Substitutions in a nanobody modelled against a PepSY domain-containing protein

The target is a bacterial PepSY domain-containing protein, or possibly one domain of it.

Target sequence: MKHAVAVLAALLLHPSISCADDAWRITTRGYGPIRAGMTPAEAARLMGTRLKTFEDRPMDAFCDDLSPEKGFEGVSLMVQNGRITRVVLSKPTARTLSGIQVGDSTARLKQVFGARLEIQPHKYDDDGFYYFVWEQGKRFGVKFEIGGNRVTEIYAGDESIRYVEGCS

Starting nanobody, numbered sequentially along the chain like the target: QVQLQESGGGLVQPGGSLRLSCAASGFTFSDYDMRWYRQAPGEEREFVAFIWYDGSITNYADSVKGRFTISRDNGKNTLYLQMNSLKPEDTAVYFCVARFIGGRYSWGQGTQVTVSS

Predicted complex (target, then binder):
């Protein structure tokens, strides 16, 4: 009886999410099997698609962003010195383990994380913010970019999630 | 190559209106959030407005709320800023900005708006 209730409660918290979608969740270390510290080649194999730069130009050796050629809409990987440092989602392609996705309200974000949120004003937007949830030691975390009281992007990975303007 | 070309700036009297346009090319315009920024001489660049890739969400700086309207036409790869009830403090160079995934910005050259009697 207690096990059946717990299973039912878990299903109510994840409506319309398949088992495959559960495997591709946003964590402090990355996105599904994609983790900060991996090479682009490892990530491409796990994603089943080629990873490409913006406009398919040669990748910068020091810092660049890669996107899947097929699938994973709104996903980008920052690569520094040959290693992935963060994953970024700009569309509601996936959820965090706690169920947050792009488009969710700031009220929901505060309800879910509460005092764990480190909140910083957005560099450019008067009503924008950066919300961080860090692992202890702040080596890895999730950043929620906020605009119009909605999550506009979700970043996951190492300290590179602090970067405001990417590799530029 | 990403190209952002602003137009529609000029000299206008206080209380007047202007409509800025930004023609975009070299990327899939409908995939990306767009923004307007402005910069007065000797000041840092200031956020004006943003619009989501599909137009469903907009936001404005407090100083322009109720007077300015951001919009986009994804069929024409064009971003707009309708500026009404202009004030001398709106005088600035206005920049069209494409925000790529992960916070990479591409900036237009800017268009001058001068509000003066």
């Amino acid at each position: 009886m207690k096990h059946a209730v717990a299973v039912l409660a878990a299903l109510l918290l994840h409506p319309s999410i398949s088992c495959a979608d559960d495997a591709w969740r946003i964590t402090t270390r990355g996105y599904g099997p994609i983790r900060a510290g991996m090479t682009p080649a490892e990530a491409a194999r796990l994603m089943g698609t080629r990873l490409k730069t913006f406009e398919d130009r040669p990748m910068d050796a020091f810092c660049d962003d890669l996107s899947p050629e097929k699938g994973f809409e709104g996903v980008s990987l920052m690569v520094q010195n040959g290693r992935i440092t963060r994953v970024v989602l700009s569309k509601p392609t996936a959820r965090t383990l706690s169920g947050i996705q792009v488009g969710d309200s700031t009220a929901r974000l505060k309800q879910v994380f509460g005092a764990r949120l480190e909140i910083q004003p957005h560099k450019y937007d008067d009503d924008g913010f950066y919300y961080f949830v860090w692992e202890q030691g702040k080596r890895f975390g999730v950043k929620f970019e906020i605009g119009g009281n909605r999550v506009t992007e979700i970043y996951a990975g190492d300290e590179s999630i602090r970067y405001v303007e990417g590799c530029s | 190559q990403v190209q952002l070309q602003e137009s529609g700036g000029g000299l206008v009297q206080p209380g007047g209106s202007l409509r800025l346009s930004c023609a975009a090319s070299g990327f899939t315009f409908s995939d990306y959030d767009m923004r307007w920024y402005r910069q007065a001489p000797g000041e840092e660049r200031e956020f004006v407005a943003f619009i989501w890739y599909d137009g469903s969400i907009t936001n404005y700086a407090d100083s322009v709320k109720g007077r300015f309207t951001i919009s986009r036409d994804n069929g024409k790869n064009t971003l707009y800023l309708q500026m009404n009830s202009l004030k001398p403090e709106d005088t600035a160079v206005y920049f069209c900005v494409a925000r790529f995934i992960g916070g990479r910005y591409s900036w237009g050259q800017g268009t001058q708006v001068t509000v003066s009697s």

Every structure and outcome described here is a computed prediction, and none is a measurement.

The first candidate combines Arg99→Lys, Phe100→Tyr, Ile101→Ala and Tyr105→Arg in the nanobody's CDR3, and it ranks better than the start. Lys99 keeps the salt bridges to target Glu145 and Glu153, though not the hydrogen bond to Tyr155. Tyr100 still lies against target Phe54, and Arg105 against target Tyr124. Ile101 was pressed against the target around Ser76, Val88 and Ser90, which Ala101 only brushes. The smaller residue may let the loop settle more easily, but no single substitution can be credited. All four enter the running best.

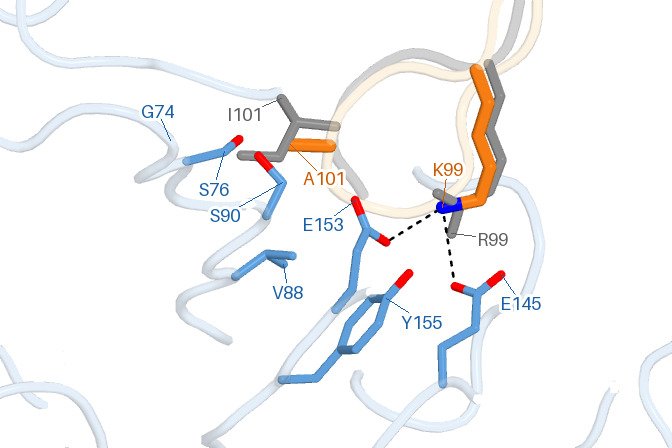
Ile101→Ala and Arg99→Lys near target Ser76, Val88, Glu145 and Glu153, with old side chains gray, new ones orange and target residues blue. In every panel, a dashed line is a polar contact in that particular model; the text counts only contacts that most of the models share.

Phe50→Gln and Trp52→Asp in CDR2, together with Lys99→Trp and Gly102→Arg in CDR3, rank far worse. The model cannot place this nanobody reliably, so only the former contacts offer clues. Phe50 rested on target Gly147, and Trp52 on target Val102, Gly103 and Thr152. Tryptophan cannot replace the salt bridges of Lys99, and arginine adds bulk where the backbone of Gly102 bonded to target Arg86, Glu153 and Gly166.

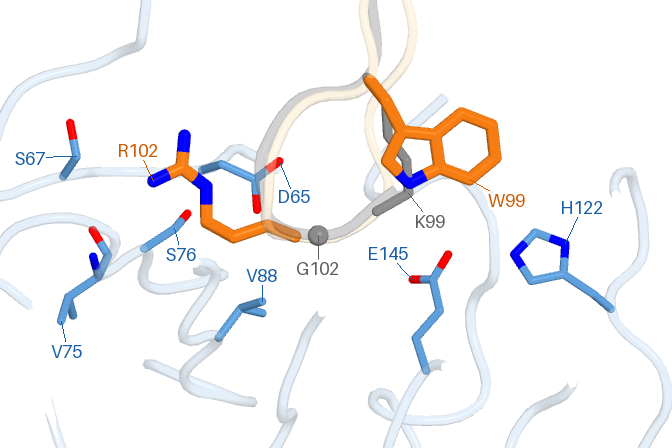
Gly102→Arg and Lys99→Trp laid onto the earlier design's pose, near target Asp65, Ser76, Val88 and Glu145.

For Gly102→Asp alone, the predicted effect is strongly negative. Again no dependable binding geometry emerges. The backbone hydrogen bonds of this glycine suggest an approach too close for a side chain, and a carboxylate near target Glu153 could add repulsion.

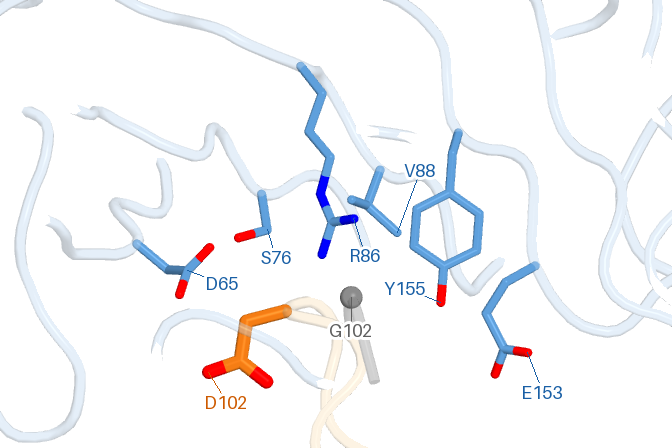
Gly102→Asp with target Asp65, Arg86, Glu153 and Tyr155.

A candidate with Tyr32→Phe in CDR1, Ile57→Leu and Asn59→Ser in CDR2, and Gly103→Pro in CDR3 is much less likely to bind, by the model. Its position on the target is uncertain. The first three are modest changes to residues that touched target Phe54, Arg150 and Gly148, respectively. Proline restricts the backbone right beside Gly102 and is a plausible, though unproven, cause.

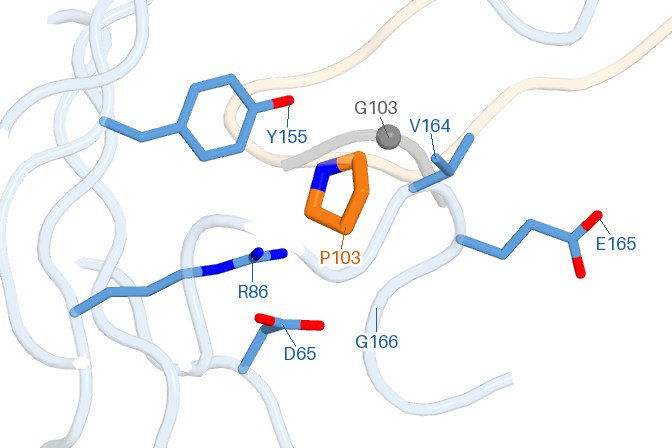
Gly103→Pro with target Asp65, Arg86, Tyr155 and Glu165.

Gly103→Gln is predicted to be highly advantageous and joins the running best. The glycine only grazed target Glu153, Tyr155 and the Val164 to Gly166 stretch. Glutamine reaches across to lie against target Asp65 and hydrogen-bond to Ser76, so a neutral amide seems well suited to this polar strand surface. Elsewhere, the backbone of nanobody Gln1 gains a hydrogen bond to target Glu55, and nanobody Phe47 meets target Tyr124. The improvement comes although nanobody Tyr32 and Phe50 lose packing and Asp33 moves near the like-charged target Glu153.

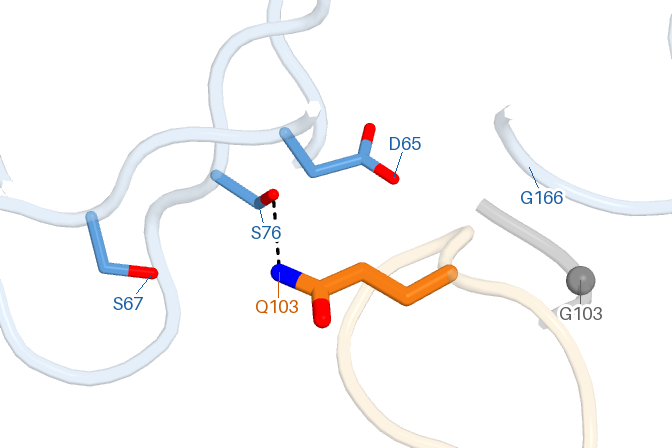
Gly103→Gln, with the old binder laid onto the new pose, near target Asp65, Ser67, Ser76 and Gly166.

Ala101→Ser is predicted to be tolerated, ranking about level with the running best. Serine keeps the backbone hydrogen bond to target Glu153 and adds bonds to the backbone of target Gly74 and Val88. These gains may be offset as nanobody Phe47 leaves target Tyr124 and nanobody Lys65 loses its salt bridge to target Asp127. Alanine is retained.

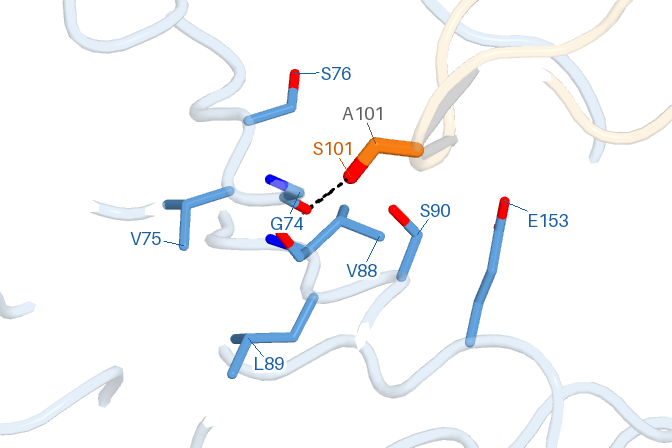
Ala101→Ser with target Gly74, Val88, Ser90 and Glu153.

With Arg104→Leu in CDR3, the design ranks far worse. Arginine made only glancing contact with the target's tail, Glu165 to Ser168, whereas leucine sits against Glu165. A hydrocarbon offers that carboxylate no charge partner, which may explain why closer contact does not help. Nanobody Gln1, Phe27 and Asn59 also lose their contacts with target Glu55, Phe54 and Gly148, respectively.

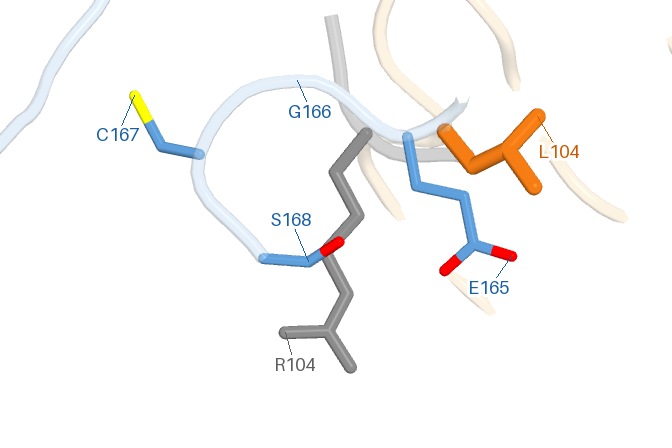
Arg104→Leu with target Glu165, Gly166, Cys167 and Ser168.

Tyr32→Arg, Asn59→Asp, Tyr100→Leu and Arg105→Tyr together have a large negative predicted effect. Arg32 is peripheral, as the tyrosine had become. Asp59 brings a negative charge near target Asp127, and Leu100 finds no stable replacement for the tyrosine's contact with target Gly74. Tyr105 still meets target Tyr124 but gives up the salt bridge and backbone hydrogen bond that Arg105 now makes to target Glu165. The backbone bonds from nanobody Ala101 to target Glu153 and from nanobody Gly102 to target Arg86 also vanish, so several causes are possible.

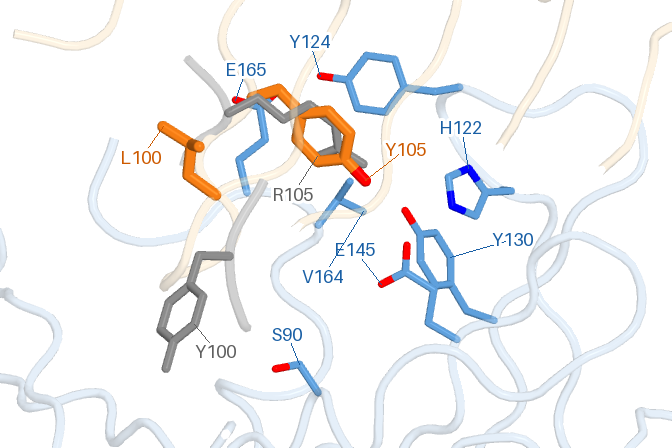
Arg105→Tyr and Tyr100→Leu with target Ser90, Tyr124 and Glu165.

The combination of Trp52→Leu, Ile57→Gly, Tyr100→Arg and Arg105→Tyr ranks far below the running best. Neither Leu52 nor Gly57 holds a lasting contact, where their predecessors lay on the target around Thr152 and Arg150. Arg100 turns to target Phe54 instead of Gly74, and Tyr105 again forfeits the bonds to target Glu165. Salt bridges from nanobody Arg35 to target Glu145 and from nanobody Lys65 to target Asp127 break as well. The loss cannot be assigned to one substitution.

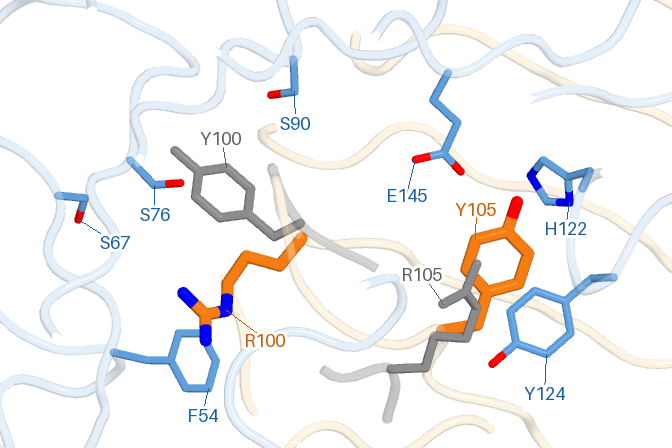
Arg105→Tyr and Tyr100→Arg with target Phe54, Ser76 and Tyr124.

Arg35→Gln in CDR1, with Trp52→Phe, Tyr53→Asn and Ile57→Val in CDR2, is predicted to be very damaging. No trustworthy complex is obtained. Glutamine lacks the charge with which Arg35 paired with target Asp125 and Glu145. The other substitutions shrink side chains that covered the target around Thr152, Lys91 and Arg150, so both charge pairing and packing may suffer.

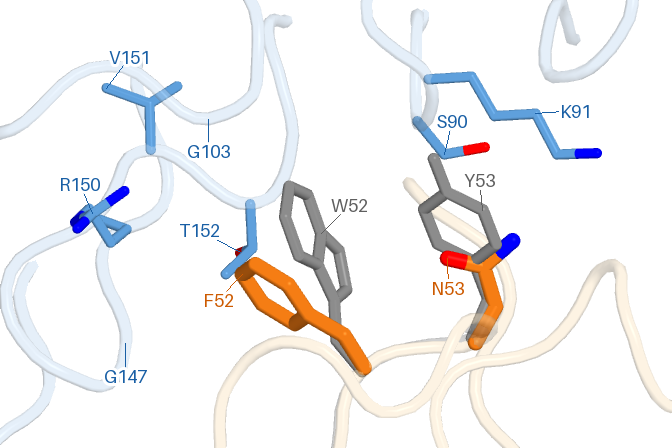
Trp52→Phe and Tyr53→Asn laid onto the earlier design's pose, near target Lys91, Arg150 and Thr152.

A candidate carrying Arg35→Lys, Tyr53→Phe, Ala101→Pro and Arg105→Leu also ranks far worse. The model is unsure where it sits. The first two substitutions are conservative, but proline removes the backbone amide hydrogen with which Ala101 can bond to target Glu153, and Leu105 cannot form a salt bridge with target Glu165. Either might contribute.

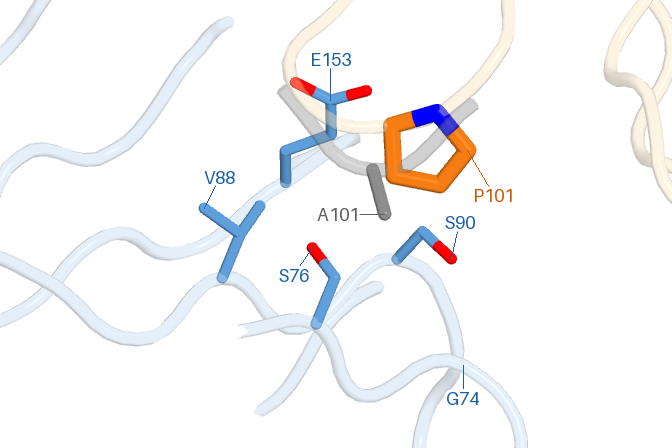
Ala101→Pro with target Ser76, Val88, Ser90 and Glu153.

Tyr100→Trp makes the nanobody much less likely to bind, by the model. Tyrosine fitted against target Gly74, while the larger indole only skims target Ser67, Ser90 and Glu153. Nanobody Arg35 loses target Glu145 and nanobody Phe47 loses target Tyr124, suggesting that a poor local fit shifts the wider interface.

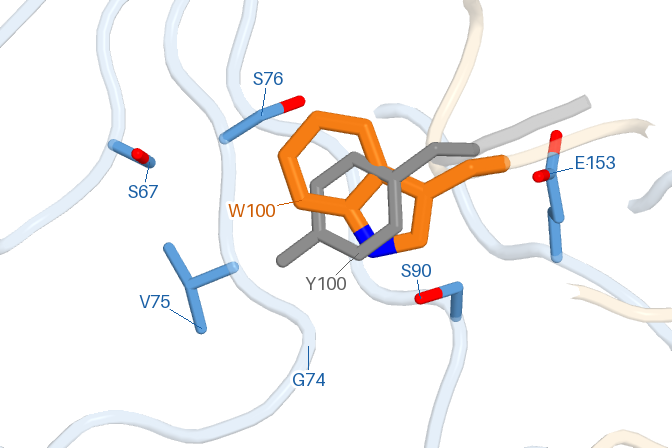
Tyr100→Trp with target Ser67, Gly74, Ser90 and Glu153.

The predicted effect of Arg104→Met is strongly negative. Like arginine, methionine hardly engages the target around Glu165, so direct contacts do not explain the result. Nanobody Gln1, Arg35 and Tyr37 lose their interactions with target Glu55, Asp125 and Tyr124, respectively. Since leucine also fares badly, the positive charge may matter near this acidic surface even without a salt bridge.

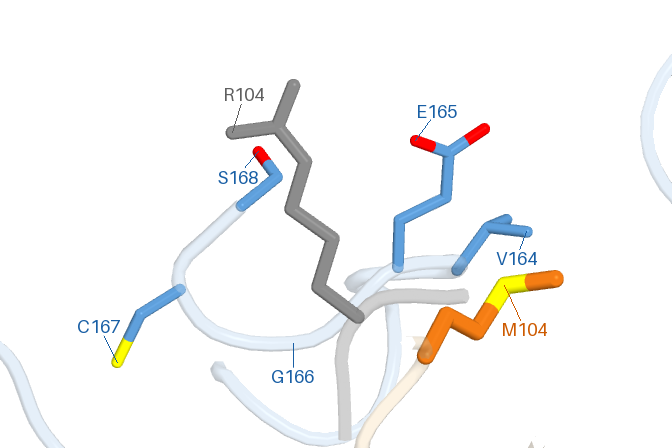
Arg104→Met with target Val164, Glu165 and Gly166.

Asp31→Ser and Tyr32→Glu in CDR1, Thr58→Tyr in CDR2 and Gly102→Phe in CDR3 together rank far worse. Their placement is unresolved. Serine removes the salt bridge to target Lys91, while nanobody residues 32 and 58 had little contact to lose. Every candidate so far with a side chain at nanobody position 102 has lacked a reliable pose, consistent with a need for glycine.

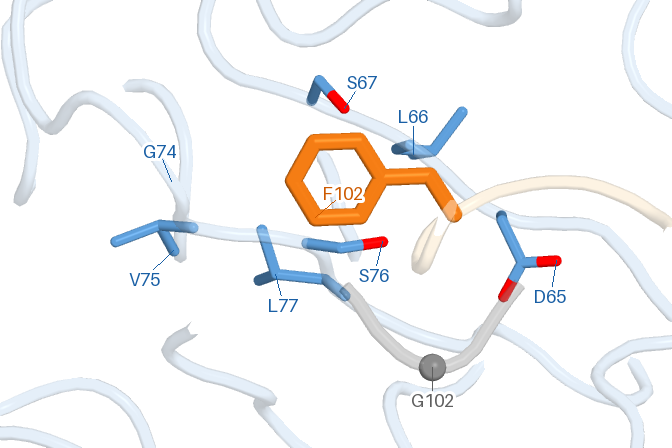
Gly102→Phe laid onto the earlier design's pose, near target Asp65, Ser67, Val75 and Ser76.

Gly26→Arg, Asp31→Ser and Asp33→Asn in CDR1, combined with Ala101→His, are predicted to be highly damaging. Arg26 stays at the margin near target Phe54. Asn33 removes the like-charge pairing with target Glu153, but Ser31 gives up the salt bridge to target Lys91. His101 lies against target Phe54 and loses the backbone bond to Glu153, and nanobody Arg35 parts from target Asp125 and Glu145. Any benefit from neutralizing Asp33 is evidently outweighed.

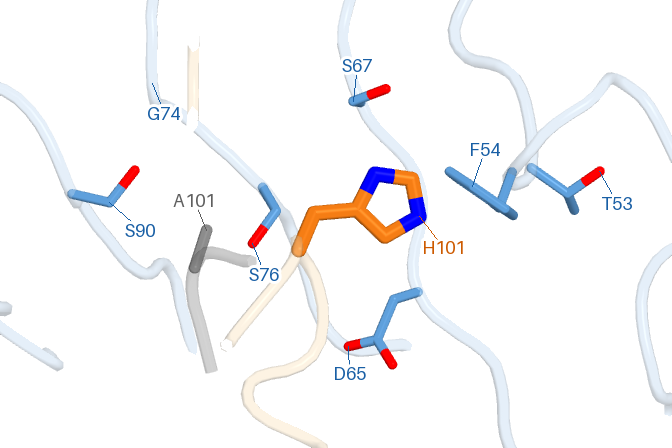
Ala101→His with target Phe54, Gly74, Ser76 and Ser90.

Trp52→Leu on its own ranks better and is carried into the running best. Tryptophan spanned target Val102, Gly103 and Thr152, whereas leucine touches Thr152 alone, and nanobody Asn59 gains contact with target Gly147. The smaller hydrophobic side chain may let CDR2 sit more comfortably. This substitution was earlier part of a poorly ranked combination, which shows how a group can mask a useful change.

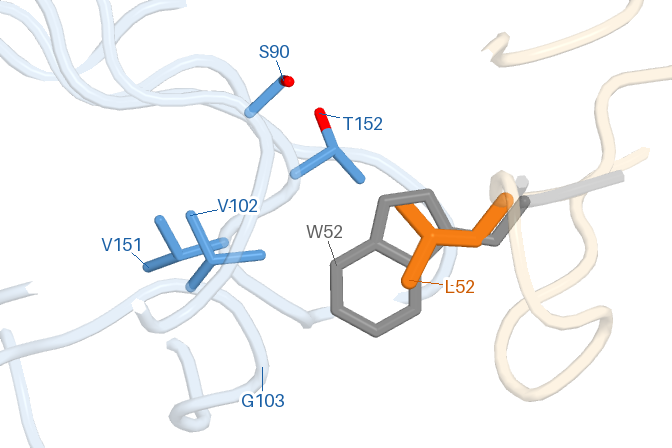
Trp52→Leu with target Val102, Gly103 and Thr152.

With Ala101→Thr, the nanobody is far less likely to bind, by the model. Where alanine bonded through its backbone to target Glu153, threonine presses on target Ser76, Val88, Leu89 and Ser90 and hydrogen-bonds to Ser90. Meanwhile nanobody Tyr100 comes away from target Gly74, and nanobody Asn59 from target Gly147. Because serine is tolerated, the extra methyl group probably crowds the site and displaces the loop.

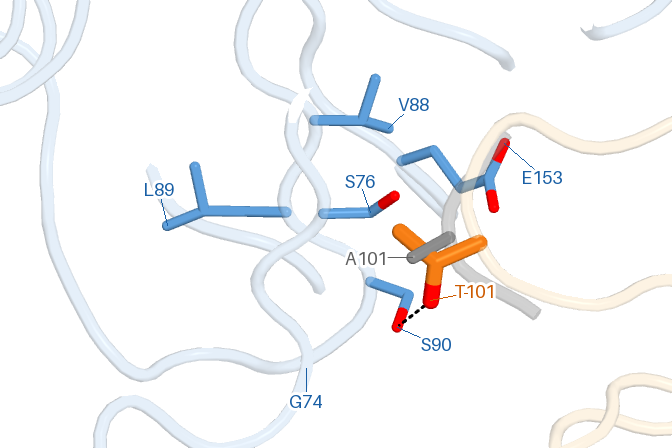
Ala101→Thr with target Ser76, Val88, Leu89 and Ser90.

Tyr53→Val ranks far worse than the running best. No convincing complex is predicted. The tyrosine lay against target Lys91, whose long side chain suits an aromatic face, and valine is probably too short to substitute.

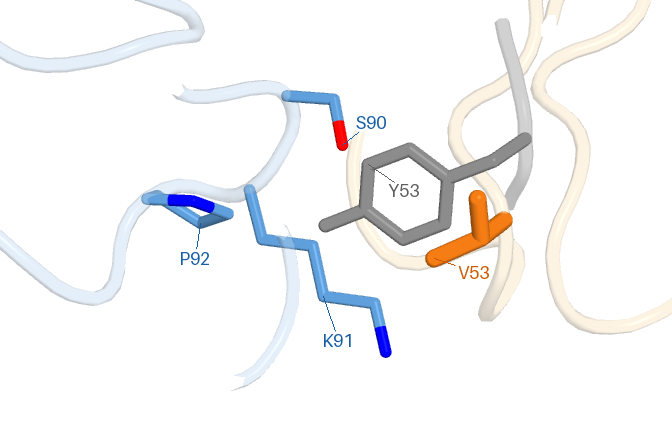
Tyr53→Val with target Ser90, Lys91 and Pro92.

The best design overall carries Trp52→Leu, Arg99→Lys, Phe100→Tyr, Ile101→Ala, Gly103→Gln and Tyr105→Arg. It ranks far better than the start, and its interface is predicted with confidence.

Final sequence: QVQLQESGGGLVQPGGSLRLSCAASGFTFSDYDMRWYRQAPGEEREFVAFILYDGSITNYADSVKGRFTISRDNGKNTLYLQMNSLKPEDTAVYFCVAKYAGQRRSWGQGTQVTVSS

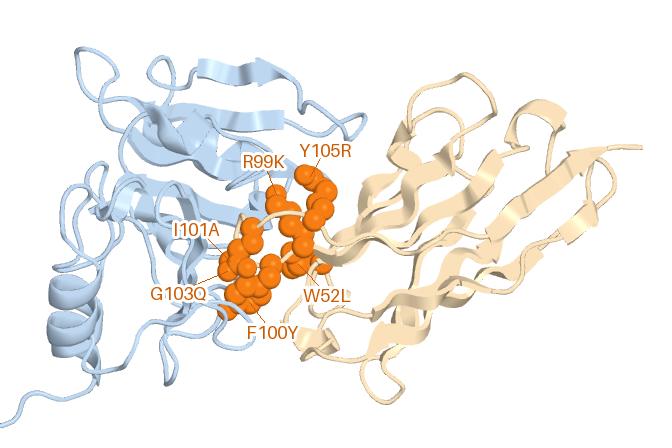
The whole final complex, with the target pale blue, the binder pale orange and the side chains that differ from the start as orange spheres.

The predictions favor a CDR3 that is compact at its centre and positively charged on either side. Nanobody position 101 suits alanine or serine and position 102 glycine, allowing backbone bonds to target Glu153 and Arg86. Nanobody Gln103, the clearest single gain, reaches target Asp65, Ser67 and Ser76, while nanobody Tyr100 fits against target Gly74. The target's acidic residues are met by basic ones: Glu145 and Glu153 by Lys99, Asp125 and Glu145 by Arg35, and Glu165 by Arg105, although these pairings are not tested singly. Outside CDR3, the model favors Leu52 on target Thr152 and Tyr53 on target Lys91, and the best design retains the nanobody's Asp31 salt bridge to that lysine and its framework aromatics on target Tyr124.

In the nanobody, the predictions argue against a side chain at 102, anything larger than serine at 101, tryptophan at 100, valine at 53 and hydrophobic replacements for Arg104. On this target, added contact at one position is often not predicted to help when the surrounding interactions are disturbed.